# Reshaping a minibinder, a pair of substitutions at a time

The target was the cellobiose-specific IIA component of the PTS system from Bacilli.

Target sequence: MNSEQAIFEIIANAGDARDLTYQALDQVAEGNIEKAFELVEQAEKTMDQAHNAQTKLIQQEIQGEKVDGSLLMVHAQDHLMTAISEHQMVKRMLPIFKKLMKAEAK

Starting minibinder: QERSRRRRRILYTMARRFLTSDNNVAEKAIDIIFKLNGGGNEEAVEELLEIAEEAIEAAKEKLEEKMEELEKQ

Predicted starting complex, target first:
């Protein structure tokens, strides 16, 4: 897999993780807390794939292989960092939302 | 009550200012917090707002780092 393919994997998987994280919040709003937990778990697995692709690029650079330091690489890294931040926030919020929704139902 | 409403407005404004996306996660989370009406669980609402505040502050710091990088060019 060349560096372009790894950059693409980062962008695609980070984007997918972001979509799943946003869908989890949509499910909280719909009252579907268990589905929200499932979506956050899926987002985590997707982010692991993006992280693996990033690790491959780092290993290539350490070994002295040419790694494209393009604007696309900067963009990919920004996508991944954003996805991680968003996921962490929602993952922390879900148990608290569940507690809040139980109070609402009563 | 007045303090909670003011905090909501501040956090919402900061989220819109410092998080750039079609779907702003912090803004969406704040909306959901207040839609659920808190139901007398003020502790849970406060905890959620604190998490949102931490995320917004982190985004502000990231933006400041990007601005500093641009100045070096």
């Amino acid at each position: 897999m060349n560096s372009e393919q790894a950059i693409f994997e980062i962008i695609a998987n980070a984007g997918d993780a972001r979509d799943l994280t946003y869908q989890a919040l949509d499910q909280v709003a719909e009252g579907n807390i268990e589905k929200a937990f499932e979506l956050v778990e899926q987002a985590e697995k997707t982010m692991d794939q993006a992280h693996n692709a990033q690790t491959k690029l780092i290993q290539q650079e350490i070994q002295g292989e040419k790694v494209d330091g393009s604007l696309l690489m900067v963009h990919a890294q920004d996508h991944l960092m954003t996805a991680i931040s968003e996921h962490q926030m929602v993952k922390r919020m879900l148990p608290i939302f569940k507690k809040l929704m139980k109070a609402e139902a009563k | 009550q007045e303090r909670s409403r003011r905090r909501r407005r501040i956090l919402y404004t900061m989220a819109r200012r410092f998080l750039t996306s079609d779907n702003n996660v912090a803004e969406k989370a704040i909306d959901i917090i207040f839609k659920l009406n808190g139901g007398g669980n003020e502790e849970a609402v406060e905890e959620l707002l604190e998490i949102a505040e931490e995320a917004i502050e982190a985004a502000k710091e990231k933006l400041e780092e990007k601005m500093e990088e641009l100045e070096k060019q």

All structures and binding changes here were computational predictions, and none was checked by experiment.

## The central methionines and the target's Y22

The first trial made the binder substitutions L48I/I51Y, and predicted affinity was far lower than for the starting design. On the binder's second helix, L48 had rested against the target's M93, I96 and F97, and I51 against its M89, R92 and M93. The variant could not be placed reliably on the target. A bulky tyrosine or a differently branched isoleucine may have fitted this largely nonpolar patch poorly. The starting design remained the parent, the best design so far and the basis for the next trial.

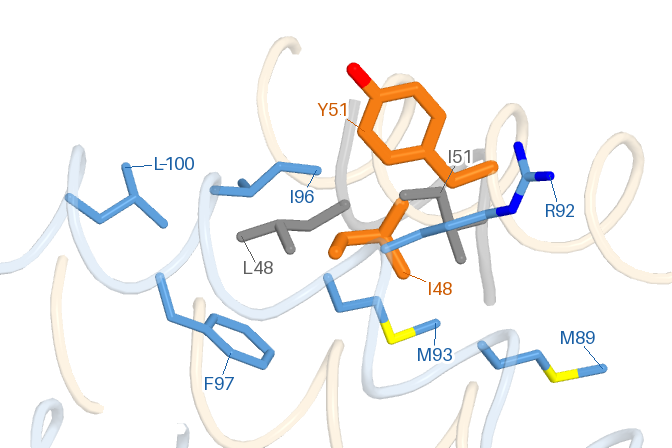
L48I/I51Y, with old side chains in gray, new ones in orange and the target's M89, R92, M93, I96, F97 and L100 in blue. In every panel, a dashed line is a polar contact in that particular model; the text counts only contacts that most of the models share.

K28V/E47W was strongly disfavored by the calculation. K28, on the binder's first helix, had lain along the target's Y22 and L25 and formed a salt bridge with its D26, while binder E47 had touched the target's I96. Valine lacks lysine's reach and charge, and tryptophan needs much more room than glutamate, but no dependable complex emerged to show which mattered.

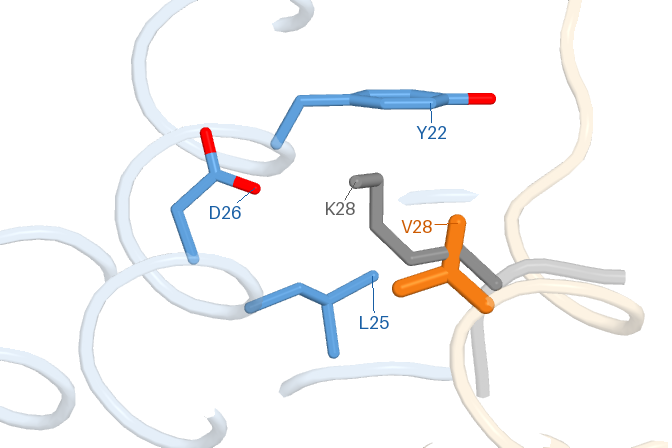
K28V beside the target's Y22, L25 and D26.

S21R/K28H was predicted to diminish binding and was dropped. Binder H28 kept the contacts with the target's Y22 and L25, but offered its D26 a hydrogen bond in place of a salt bridge. Binder R21 paired with the target's D78, which lost its bridge to binder K66, and binder E47 gained a bridge to the target's K99. The new charge pairs apparently did not repay what was given up.

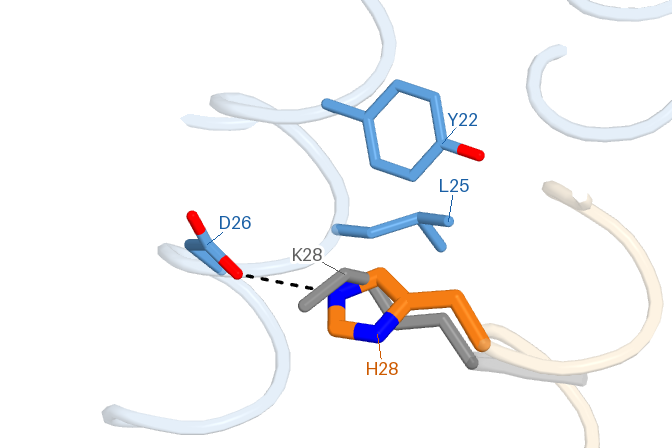
K28H with the target's Y22, L25 and D26.

For V25Y/A29T, the predicted effect was strongly negative. On the binder's first helix, V25 had sat against the target's Y22 and E86, and A29 against its M93. Both replacements were larger and more polar, so crowding is a reasonable guess, though the variant yielded no trustworthy arrangement to inspect.

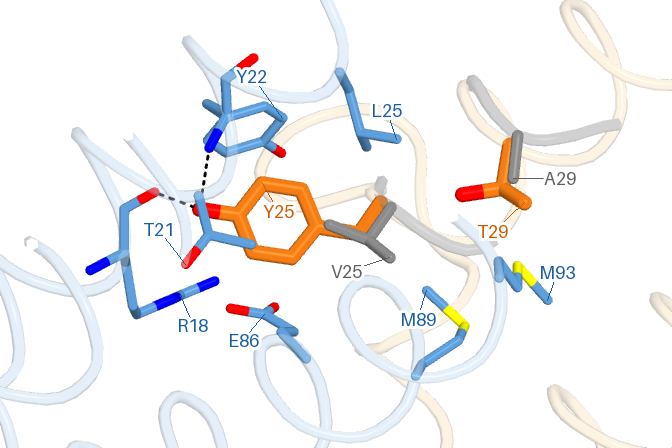
V25Y/A29T among target residues including Y22, E86, M89 and M93.

## The edge near the target's L100 and E104

With L36R/K62I, predicted affinity was much lower, and the binder's placement was uncertain. Binder L36 had covered the target's F97 and L100, whereas binder K62 had only grazed its M81. Putting a charged arginine against nonpolar side chains seems the likelier cause, although the pair was not separated.

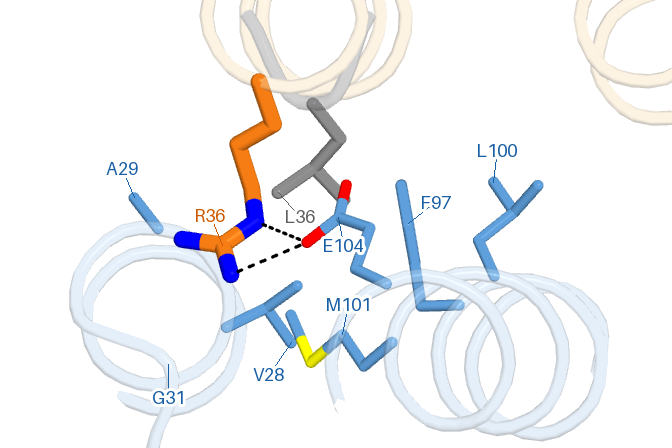
L36R near target residues including F97, L100, M101 and E104.

M14Q/G38T was predicted to boost binding, and the variant became the parent. Binder G38, in the loop between the helices, had made no consistent contact. Threonine supplied a side chain that leaned on the target's E104 and hydrogen-bonded to it, a natural role for a hydroxyl beside a carboxylate. Neither methionine nor glutamine at binder position 14 engaged the target steadily. The loop contact offers the visible explanation, but the gain belongs to the pair.

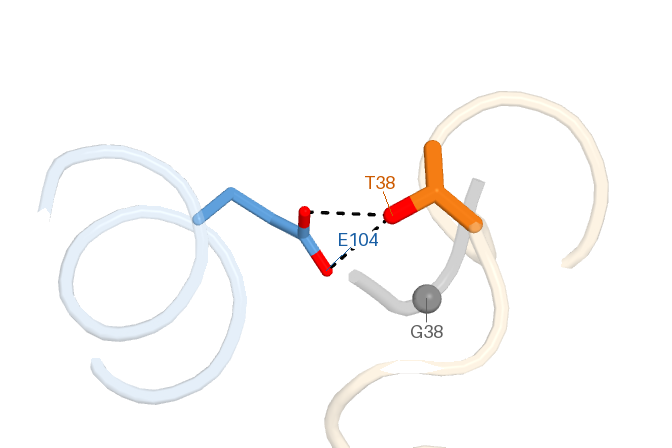
G38T beside the target's E104, with the old binder superimposed on the new pose.

## Around the target's M89, R92 and M93

The calculation strongly disfavored L48F/K62I on this parent. Binder L48 had nestled among the target's M93, I96 and F97, with binder K62 only skimming its M81. No reliable bound structure was found for the variant. The rigid phenyl ring may have been hard to accommodate as this parent sat on the target.

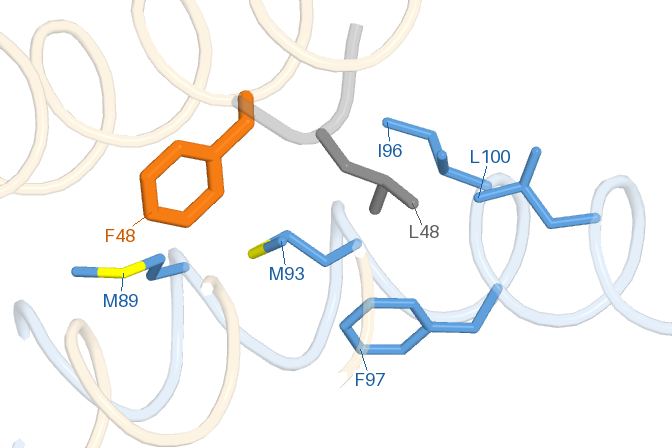
L48F facing the target's M89, M93, I96, F97 and L100.

D22I/E54D gave higher predicted affinity and was carried forward. Binder D22 had lacked a steady partner, while I22 met the target's M89, a good nonpolar match. The shorter binder D54 kept the salt bridge to the target's R92 and also lay against that residue.

The whole binder shifted as well. Its R17 reached the target's D78, and its F18 reached the target's M81 and S85. In exchange, binder N23 left the target's Y22, and binder K28 lost its bridge to the target's D26. The benefit could have come from either substitution or from the new seating.

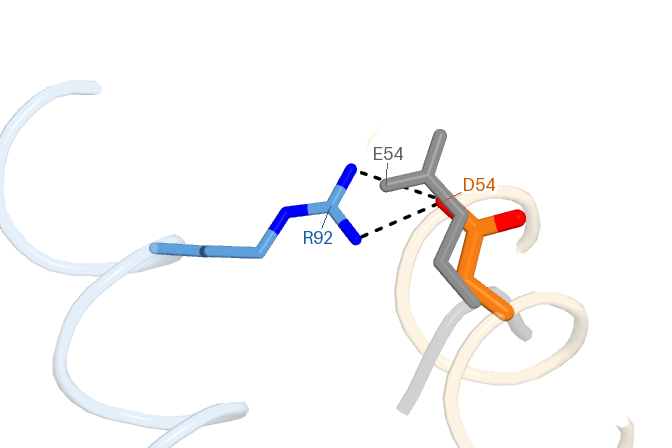
E54D and the target's R92, with the old binder overlaid on the new pose.

S21G/L48F had a large negative predicted effect relative to the new parent. Binder S21 had contacted the target's T82 and hydrogen-bonded to its E86, whereas glycine only brushed them. Binder L48 now touched just the target's M93, and F48 added its M89. Nearby, binder F18 lost the target's M81, binder N24 moved its hydrogen bond from the target's Y22 to E86, and backbone hydrogen bonds appeared with the target's T82 and S85. With so much rearranged, neither substitution could be blamed alone.

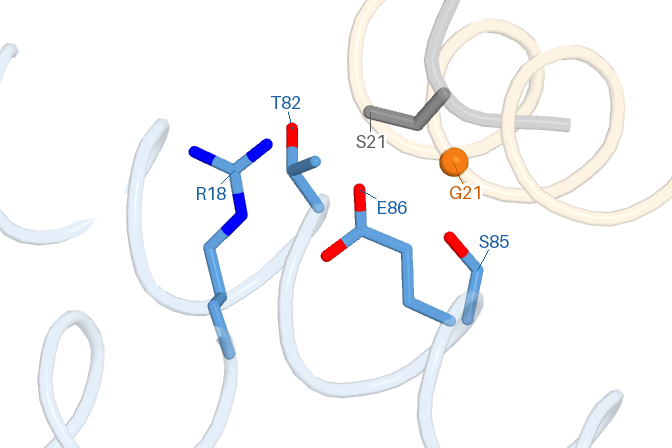
S21G with the target's R18, T82, S85 and E86.

## The patch around the target's F97

R6D/I32K was predicted to diminish binding sharply. Binder I32 had fitted among the target's L25, V28, A29 and F97, while binder R6 made only glancing contact with its V74. The variant had no convincing placement. Burying lysine's charge in a wholly nonpolar patch would be costly, which makes I32K the stronger suspect.

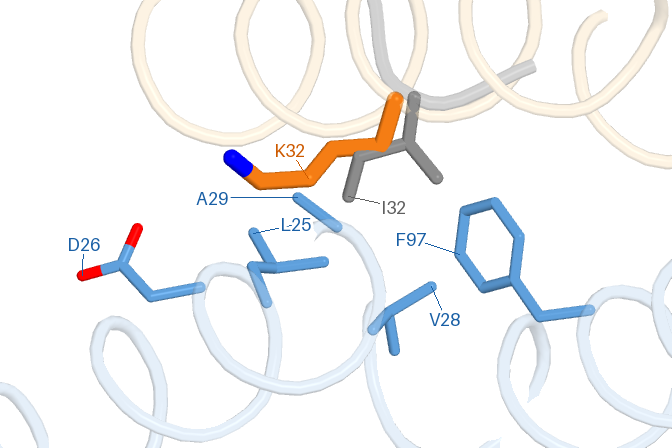
I32K against the target's L25, D26, V28, A29 and F97.

L48F/K62I came up again, now on the parent carrying D22I/E54D, and predicted affinity was essentially unchanged. Where binder L48 had touched the target's M93, F48 also reached its I96 and F97, and binder I62 grazed its M81. However, binder I32 lost the target's V28 and binder I33 lost its L100, perhaps cancelling any gain. The parent was kept. The same pair had fared far worse earlier, suggesting that room for the ring depended on how the binder sat.

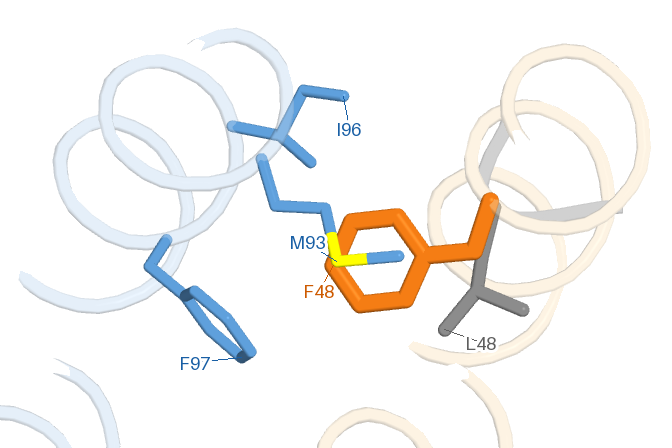
L48F with the target's M93, I96 and F97.

## Along the target's helix from D78 to R92

K62I/E64S was neither favored nor disfavored by the calculation, so the parent stayed. Neither original residue on the binder's second helix had a lasting target contact. Afterward, I62 lightly touched the target's M81 and S64 remained unengaged, consistent with positions that contributed little.

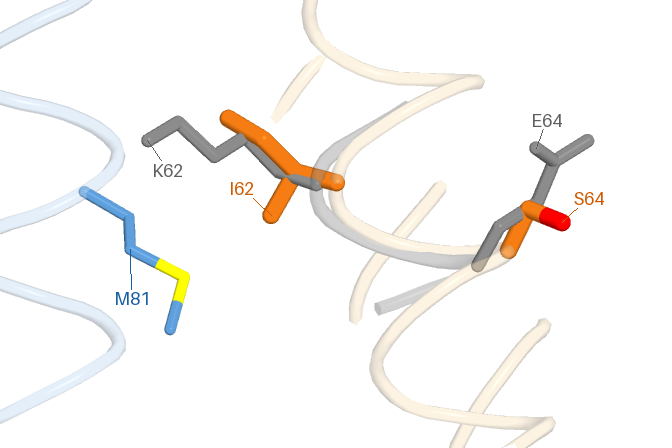
K62I/E64S and the target's M81.

The predicted effect of S21G/E61A was about neutral, and it was not adopted. Glycine gave up the serine's hydrogen bond to the target's E86, and binder N24 lost its bond to the target's Y22. Meanwhile, binder V25 gained contact with the target's V90, and binder K62 with its M81. Binder position 61 had no steady partner in either form. The serine's hydrogen bond thus looked dispensable, and the earlier drop with S21G/L48F may have arisen from that combination.

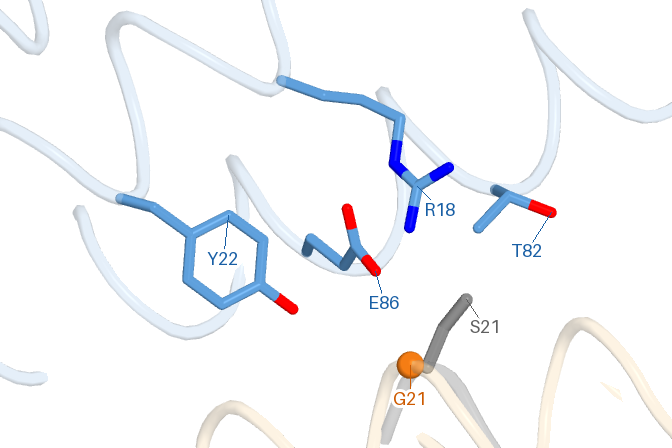
S21G near the target's R18, Y22, T82 and E86.

R17N/K35A left predicted affinity about where it was, and the parent stood. Binder N17 kept the arginine's contact with the target's D78 and added a hydrogen bond to it. Binder A35 could not replace the lysine's hydrogen bond to the backbone of the target's A29. The changes may have offset each other, or both may have mattered little.

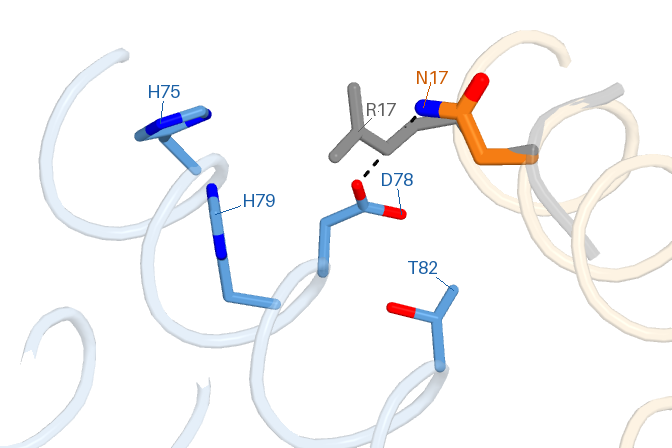
R17N beside the target's H75, D78, H79 and T82.

Predicted affinity was far lower with Q14E/I51L. Binder Q14 had lightly touched the target's V74, D78 and M81, and glutamate put a negative charge close to that D78. Binder I51 had spanned the target's M89, R92 and M93, but leucine kept only R92. Binder V25 also lost the target's M93, and binder D54 its salt bridge to the target's R92. Charge repulsion and poorer coverage of the methionines are both plausible causes.

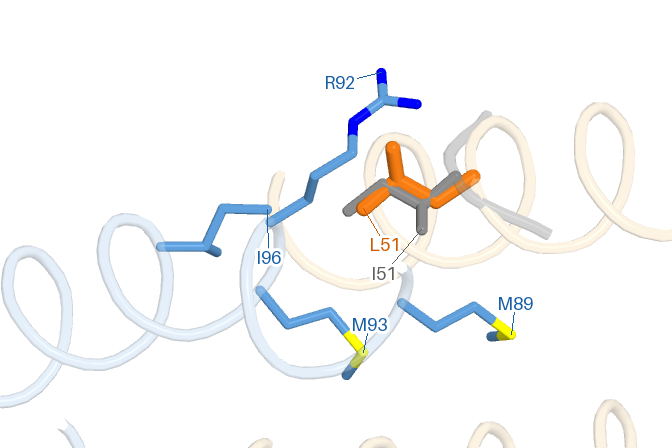
I51L facing the target's M89, R92, M93 and I96.

R6V/I22V was disfavored by the calculation and set aside. Binder V22 still touched the target's M89, though with one carbon fewer than isoleucine. Binder position 6 traded a faint contact with the target's V74 for one with its L71, and binder K66 lost a hydrogen bond to the target's Q77. That loss or thinner packing at M89 might account for the decline.

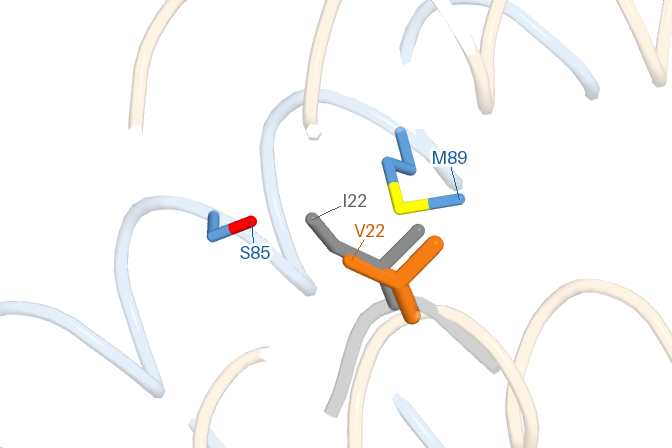
I22V with the target's S85 and M89.

R17D/S21G was predicted to boost binding, and both substitutions were kept. Binder D17 stayed against the target's D78, bringing like charges together where arginine had been complementary. As in S21G/E61A, glycine lost the hydrogen bond to the target's E86, binder N24 lost its bond to the target's Y22, and binder V25 gained the target's V90. That earlier neutral result hints at a role for R17D, but the contacts do not explain the improvement.

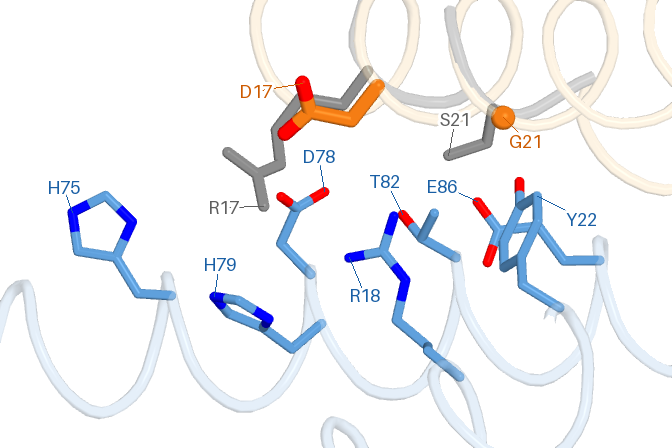
R17D/S21G among target residues including Y22, D78, T82 and E86.

## The whole interface

The best design carried M14Q/R17D/S21G/D22I/G38T/E54D. Its predicted affinity was far higher than the starting design's, and its interface was modelled with confidence.

Final minibinder: QERSRRRRRILYTQARDFLTGINNVAEKAIDIIFKLNTGGNEEAVEELLEIAEDAIEAAKEKLEEKMEELEKQ

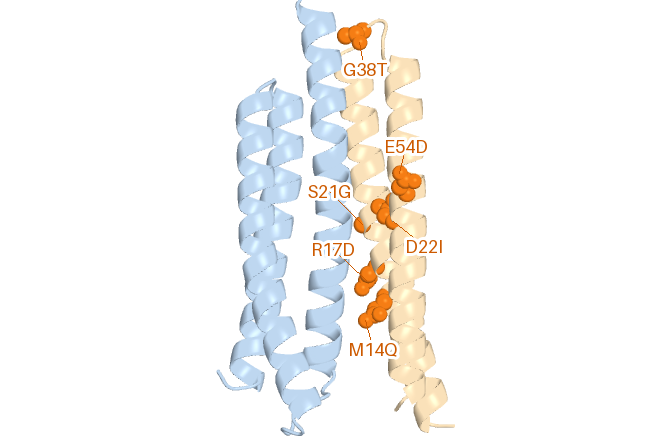
The final complex, with the target in pale blue, the binder in pale orange and side chains that differ from the start as orange spheres.

The predictions favored a closely fitted nonpolar center. Binder V25 and A29 supplied compact side chains against the target's M93, I22 and A55 met its M89, and I51 spanned both methionines, with L48 also on M93. Binder I32 covered the target's L25, V28, A29 and F97, while binder I33 and L36 extended the surface to its L100.

At the rim, the favored designs had polar partners: an acid at binder position 54 for the target's R92, threonine at 38 beside its E104, and neutral glutamine at 14 near its D78. Binder K28 remained along the target's Y22 and L25.

Because substitutions came in pairs, the warnings are inferences. The predictions argued against positive charges at binder positions 32 and 36, enlarging 25 and 29 together, and replacing I51, even with leucine. Phenylalanine at 48 was at best neutral. Charge near the target's D78 followed no simple rule, since a nearby binder acid appeared in both a favored and a disfavored variant. Preserving the nonpolar fit was a better guide to predicted affinity than adding salt bridges or hydrogen bonds.